Side-chain swaps in a nanobody against a DUF7674 protein

The target was a DUF7674 domain-containing protein from Rhodobacterales.

Target sequence: MYRDFRSKFPELARAADTRHVKTWDSVEDDTAFSWFESLAGVINDQMEAERQGADLALVFSYFEEKLSESDEEVVNCIDVSFVENLFWRVKPKSAVNVWPKMPNSLQKLYLNFHGRPPIED

Starting nanobody, numbered sequentially along the chain: EVQLVESGGGLVQPGGSLRLSCAASGSISNIYKMAWYRQAPGKGRELVAGILGSGLTDYADSVKGRFTISRDNAKNTLYLQMNSLRPEDTAVYYCAFRILSSGGTYAYLYWGQGTLVTVSS

Backbone model:
């Protein structure tokens, strides 16, 4: 998942690397799990800036596909590292444009942890 | 097996202070993240503050400047110092530990039972 994602989304990967170095001091193979939290942070910043690219829908579709095809470790990483950290510090006004466009499988992971959509306050 | 026990909740007047503790027992290694969450009746679970294995801290905007998260690694204890308490801080507060597998490819989530904080005159 980690190397495959970087190949398909190189611009997002560079932004995630920059954020990850600030948080974890390095980007290495043994940081692949936590890297997806840094990716969620990049996406959250784009939501707040209202600069969501066409790639966001492709990113959600990528993770939807991986949830259906992949083993328990990959599913755990998507759930805990990526989805759990989506919408962190994103105002409901900004989240309302993104949440309805997320695949149902990703929405379910978010709701299972947070108990409410990010559009309610 | 990891067990988490919160303490320090109670009834306090607006403007008051409380210190929450979360003591962890059992074998603990590879801590990825420790955090405090809160849940008010009829509301979703809200992240209050987190501290990463790297030591980096982060806070919800609603508590920033009033709450301080800290840890004592020797005692495997997580703290939340809550100052300038407001009625809207009333909730059950939960500590959560995320612990990585030995390979760093899976995150286990452990929850405490919760401690009630009531802020009212």
């Amino acid at each position: 998942m980690y190397r495959d994602f970087r190949s398909k989304f190189p611009e997002l990967a560079r932004a995630a690397d920059t954020r990850h170095v600030k948080t974890w001091d390095s980007v290495e193979d043994d940081t692949a799990f936590s890297w997806f939290e840094s990716l969620a942070g990049v996406i959250n910043d784009q939501m707040e800036a209202e600069r969501q690219g066409a790639d966001l829908a492709l990113v959600f579709s990528y993770f939807e596909e991986k949830l259906s095809e992949s083993d328990e470790e990959v599913v755990n990483c998507i759930d805990v590292s990526f989805v759990e950290n989506l919408f962190w510090r994103v105002k409901p006004k900004s989240a309302v444009n993104v949440w309805p466009k997320m695949p149902n499988s990703l929405q379910k992971l978010y709701l299972n942890f947070h108990g409410r959509p990010p559009i309610e306050d | 097996e990891v067990q988490l026990v919160e303490s320090g909740g109670g009834l306090v007047q607006p403007g008051g202070s409380l210190r929450l503790s979360c003591a962890a027992s059992g074998s603990i290694s590879n801590i990825y993240k420790m955090a405090w969450y809160r849940q008010a009746p009829g509301k979703g679970r809200e992240l209050v503050a987190g501290i990463l294995g790297s030591g980096l801290t982060d806070y919800a905007d609603s508590v920033k400047g009033r709450f301080t998260i800290s840890r004592d690694n020797a005692k495997n204890t997580l703290y939340l110092q809550m100052n300038s308490l407001r009625p809207e801080d009333t909730a059950v507060y939960y500590c959560a530990f995320r612990i990585l597998s030995s390979g760093g490819t899976y995150a286990y989530l452990y929850w405490g039972q919760g401690t009630l904080v009531t802020v009212s005159s």

All structures and binding outcomes here were computed, not measured.

The first design carried L56→I in the binder's CDR2, and all told it was predicted to bind about as well as the start. Both side chains rested against target T23, so moving the branch point changed little. The starting nanobody remained the parent sequence, the best so far and the basis for the next design.

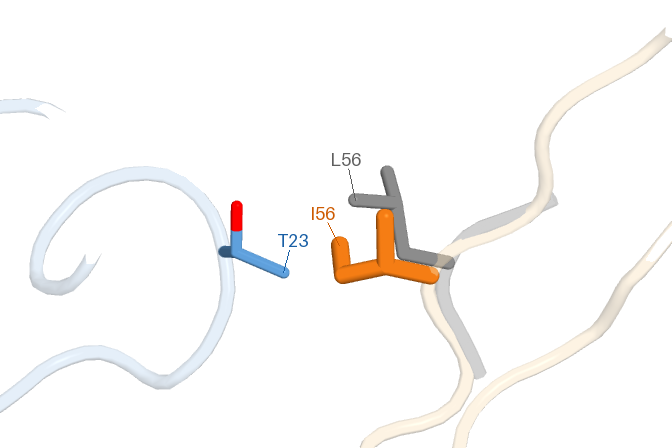
L56→I beside target T23, with the old side chain gray, the new one orange and the target blue. Only one of the repeated predictions is pictured each time, with dashes for its possible hydrogen bonds; the text follows the consensus of the predictions, so the two can differ.

The CDR3 swap R98→Y improved predicted affinity. Arginine had formed a salt bridge with target E84. Tyrosine hydrogen-bonded to that glutamate and lay against both it and target V80, suggesting that a ring with a polar tip suited this partly greasy, partly charged patch. The swap was carried forward.

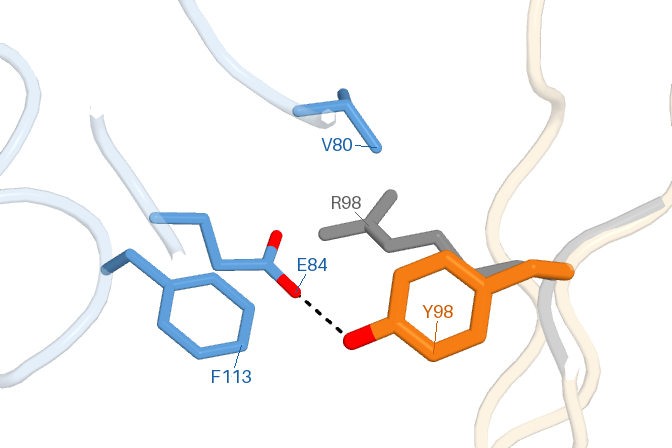
R98→Y with target V80, E84 and F113.

Together, L52→K in CDR2 and L109→I in CDR3 were favorable for modelled binding. Binder L52 had touched target W24, while lysine lay along both T23 and W24 and formed a salt bridge with target E37. Binder K33 switched its salt bridge from target E37 to E84, and position 109 traded target F113 for V80. The added charge pair may have helped, but neither swap was tested alone. Both entered the parent sequence.

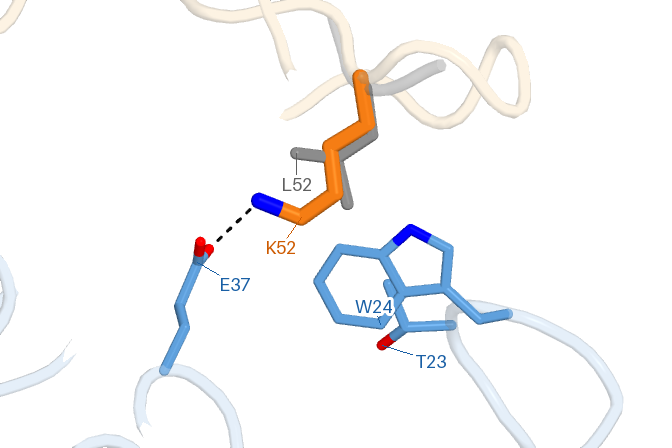
L52→K with target T23, W24 and E37.

The CDR3 swaps Y98→V, T105→S and Y106→F left the nanobody a weaker predicted binder and were dropped. The short valine lost target E84 and only grazed V80. Serine kept the hydrogen bond to target E73 but not the packing, and phenylalanine still covered target E72, E73 and N76. Position 98 lost the most, making it the likeliest cause.

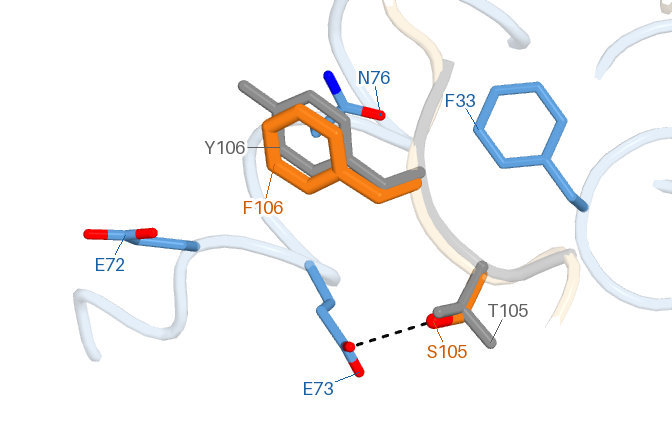
Y106→F and T105→S with target F33, E72, E73 and N76.

Combining Y32→V in CDR1 with S54→Y and D58→R in CDR2 greatly weakened computed binding, and no reliable complex emerged. In the parent sequence, Y32 sat against target W24, F33 and S34 and hydrogen-bonded to E37. Binder S54 bonded to the backbone of target T23, and binder D58 engaged target W88 and R89. Losing the ring, crowding position 54 or placing a positive charge near R89 could each have hurt. None was kept.

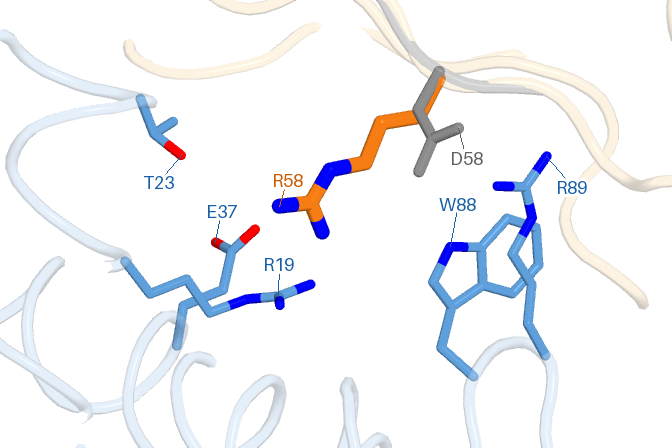
D58→R, laid onto the parent's pose, with target R19, T23, E37, W88 and R89.

Overall, the A107→D design was predicted to bind far more weakly and was discarded. This CDR3 alanine had nestled against target F33 while its backbone hydrogen-bonded to target N76. The variant could not be placed with confidence, plausibly because a larger, charged group fitted poorly against the aromatic ring.

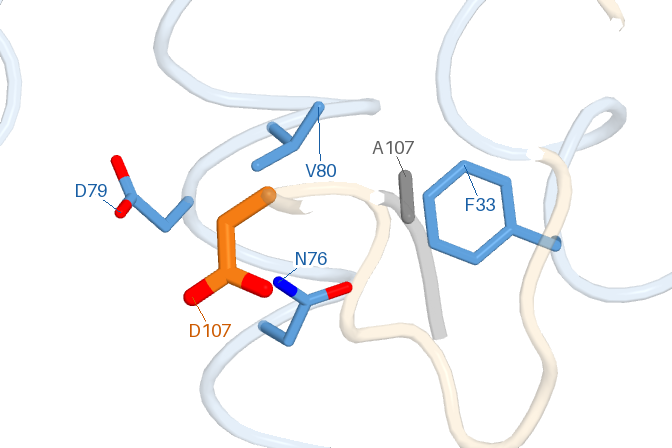
A107→D, laid onto the parent's pose, with target F33, N76, D79 and V80.

As for Y59→W in CDR2, it left predicted affinity about as it was. Both residues reached target R89 through a backbone hydrogen bond, which needs no particular side chain. Binder S54 picked up contact with target W24, to no evident benefit, and the parent sequence stood.

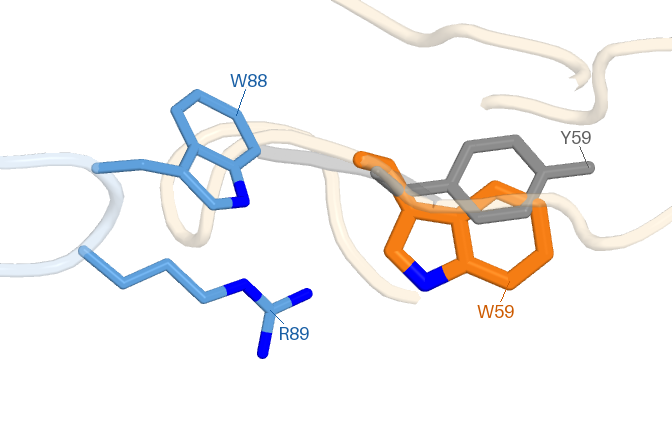
Y59→W with target W88 and R89.

The CDR2 set S54→T, L56→V and D58→Y was favorable for predicted binding. Threonine kept the hydrogen bond to the backbone of target T23 and added packing against W24, while valine still touched T23. Tyrosine gave up aspartate's hydrogen bond to target W88 and salt bridge to R89, merely brushing W88. Elsewhere, binder K33 regained target E37 while holding E84. The contacts did not single out a cause, but they suggested that the aspartate's bonds were dispensable. This design became the parent sequence.

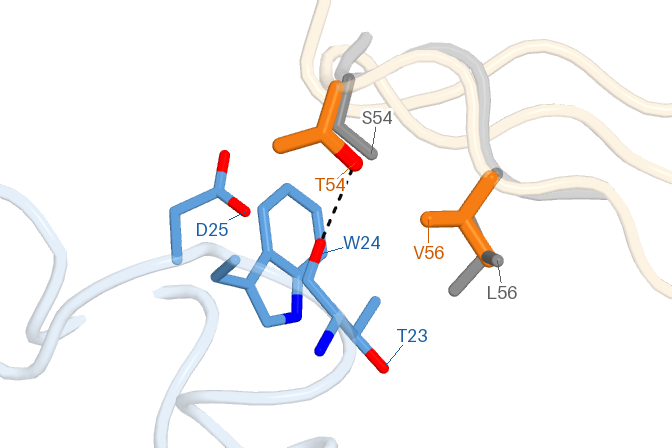
S54→T and L56→V with target T23, W24 and D25.

Y32→G, Y106→M and A107→R made the nanobody a much weaker binder in the prediction, with no trustworthy bound arrangement. Glycine removed the ring that had met target W24, F33 and S34, and methionine replaced the ring over target E72, E73 and N76. Arginine put a long, charged chain where alanine had met target F33. Any of these could have been responsible, and all were dropped.

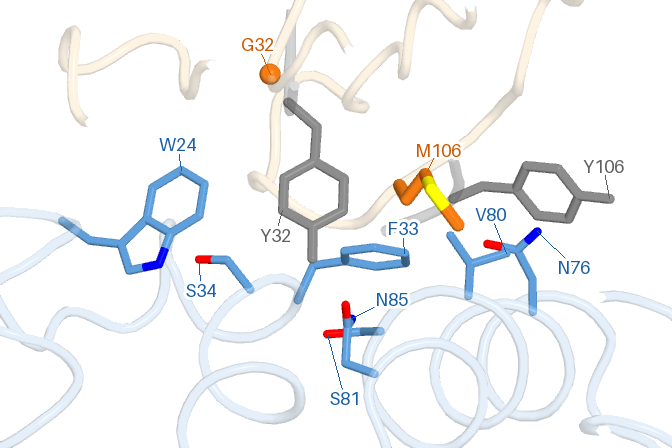
Y106→M and Y32→G, laid onto the parent's pose, with target W24, F33, S34, N76, V80, S81 and N85.

The consequence of K33→W in CDR1 with T105→V in CDR3 was weakened predicted binding. Lysine had paired with target E37 and E84 and hydrogen-bonded to N85, whereas tryptophan found no stable contact. Valine still touched target E73 but lacked the hydroxyl to bond with it. Binder K52 and V56 also lost their packing against target T23. Removing polar partners from an acidic surface probably explained the decline, and neither swap was kept.

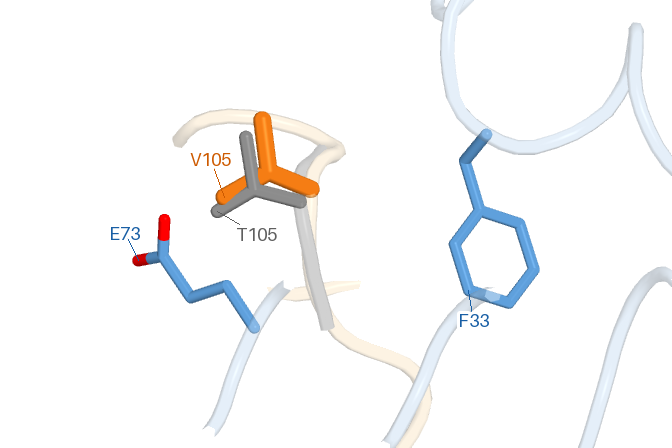
T105→V with target F33 and E73.

All told, the T54→S reversion was expected to bind much like the parent sequence, which kept its threonine. Serine made the same hydrogen bond to the backbone of target T23 and also touched W24. Threonine's extra methyl therefore seemed unlikely to explain the earlier CDR2 gain by itself.

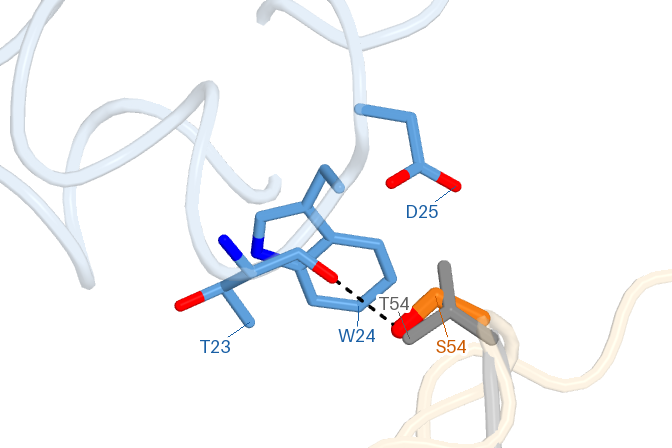
T54→S with target T23, W24 and D25.

Taken together, K52→F, Y59→V and A107→S sharply lowered predicted affinity and gave no dependable complex. Phenylalanine could not replace lysine's salt bridge with target E37, and serine brought a polar group to the spot against target F33. These seemed likelier causes than the swap at binder Y59, which had only skimmed target W88 and R89. The parent sequence was unchanged.

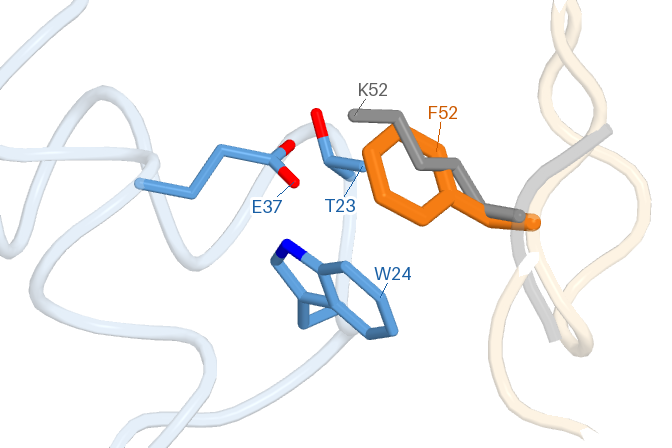
K52→F, laid onto the parent's pose, with target T23, W24 and E37.

On its own, Y32→S was highly unfavorable for modelled binding and was not kept. Tyrosine had spanned target W24, F33 and S34 and bonded to E37, but serine scarcely reached W24. Binder K33 also lost its bonds to target E37 and N85, and framework R45 lost packing against target H114. The ring appeared both to supply contacts and to steady others, which a hydroxyl on a short side chain could not do.

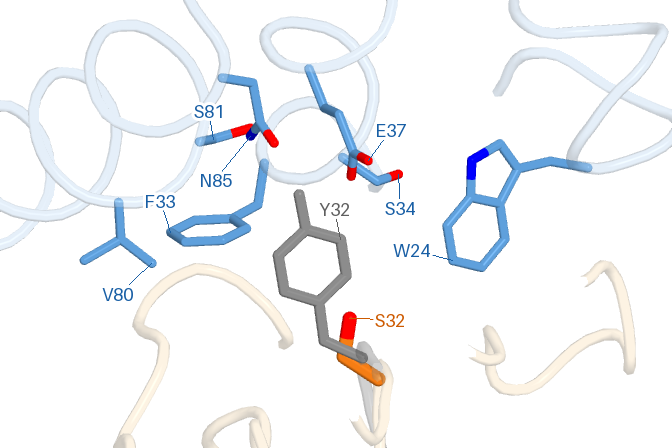
Y32→S with target W24, F33, S34, E37, V80, S81 and N85.

Y32→D with Y98→W left a far weaker predicted binder, whose placement was uncertain, and both were dropped. Aspartate removed the ring at position 32 and would have brought negative charge near target E37. Tryptophan might have crowded target V80 and E84, but the previous design suggested that losing binder Y32 was damaging enough.

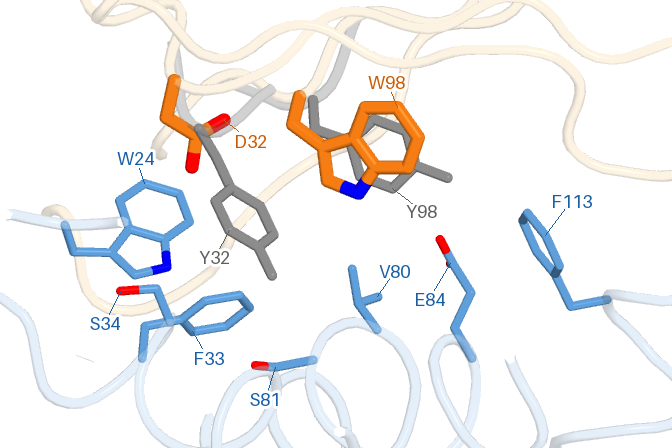
Y32→D and Y98→W, laid onto the parent's pose, with target W24, F33, S34, V80, S81, E84 and F113.

The result of L100→F, G104→R and Y106→E in CDR3 was greatly weakened computed binding, without a credible complex. Binder L100 had leaned on target F33 and binder G104 had just reached it, so larger residues may not have fitted. Glutamate at 106 would have faced the like charges of target E72 and E73. These effects could not be separated, and the design was set aside.

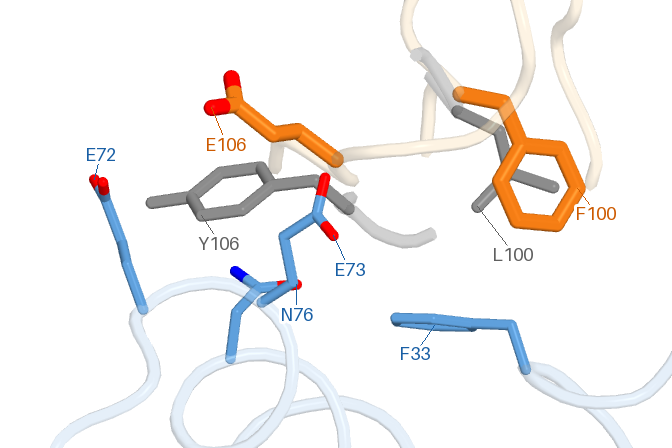
Y106→E and L100→F, laid onto the parent's pose, with target F33, E72, E73 and N76.

Overall, the design with K52→R, V56→Y and Y98→R was predicted to bind far more weakly and was discarded. Positions 52 and 56 kept their contacts, and binder Y32 gained a hydrogen bond to target S81. However, R98 exchanged tyrosine's packing and hydrogen bond for a salt bridge with target E84, while binder K33 lost its bridge to E84 and binder I109 lost target V80. Arginine may have competed with K33, consistent with the earlier preference for Y98, though the other swaps could have contributed.

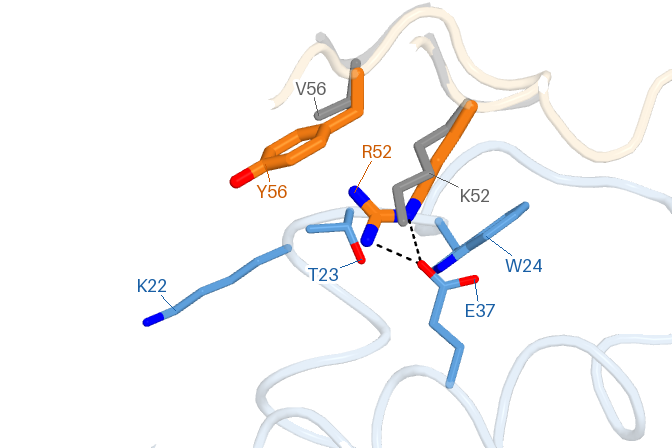
K52→R and V56→Y with target K22, T23, W24 and E37.

Tried alone, Y59→V left predicted affinity essentially unchanged, and the parent sequence stood. Both residues made only glancing contact with target W88 and R89. This pointed to K52→F, A107→S or both as the trouble in the earlier design that included this swap.

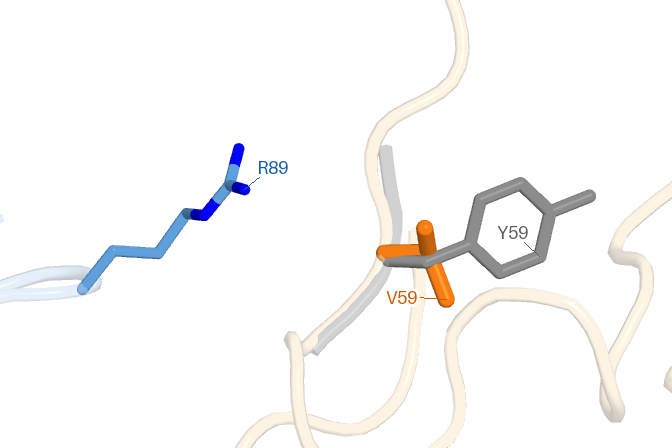
Y59→V with target R89.

The best design carried L52→K, S54→T, L56→V, D58→Y, R98→Y and L109→I. It had a confidently modelled interface and was predicted to bind far better than the start.

Final sequence: EVQLVESGGGLVQPGGSLRLSCAASGSISNIYKMAWYRQAPGKGRELVAGIKGTGVTYYADSVKGRFTISRDNAKNTLYLQMNSLRPEDTAVYYCAFYILSSGGTYAYIYWGQGTLVTVSS

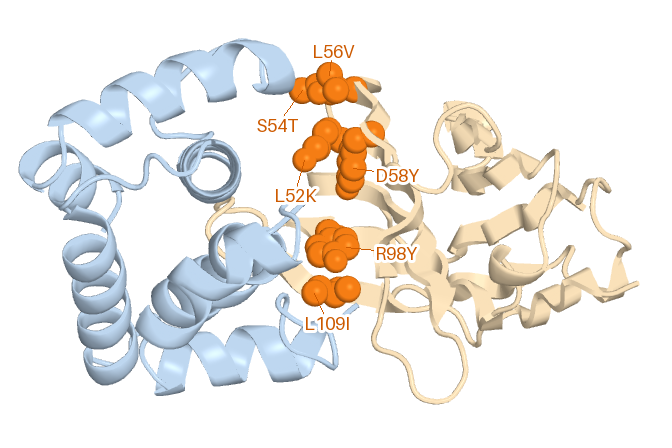
The final complex, with the target pale blue, the binder pale orange and the side chains that differ from the start as orange spheres.

The predictions favored a binder that combined aromatic packing with partners for the target's glutamates. The clearest cases were tyrosine at binder position 32, against target W24, F33, S34 and E37, and tyrosine at 98, against target V80 and E84. Alanine at 107 suited the spot beside target F33. Evidence from combined swaps also supported lysines at binder positions 33 and 52 facing target E37 and, for K33, E84, and more tentatively a hydroxyl at 105 and a ring at 106 near target E73. Framework residues Y37, R45, L47 and W111 covered target W88, F113 and H114 but were never varied.

Binder position 59 was tolerant, 54 accepted serine or threonine, and 56 accepted branched aliphatic side chains. The predictions argued against shrinking Y32, putting a charge at 107 or returning arginine to 98. Less directly, they also disfavored shortening 98, replacing either lysine with an aromatic residue, and bringing acidic side chains toward the target's glutamates.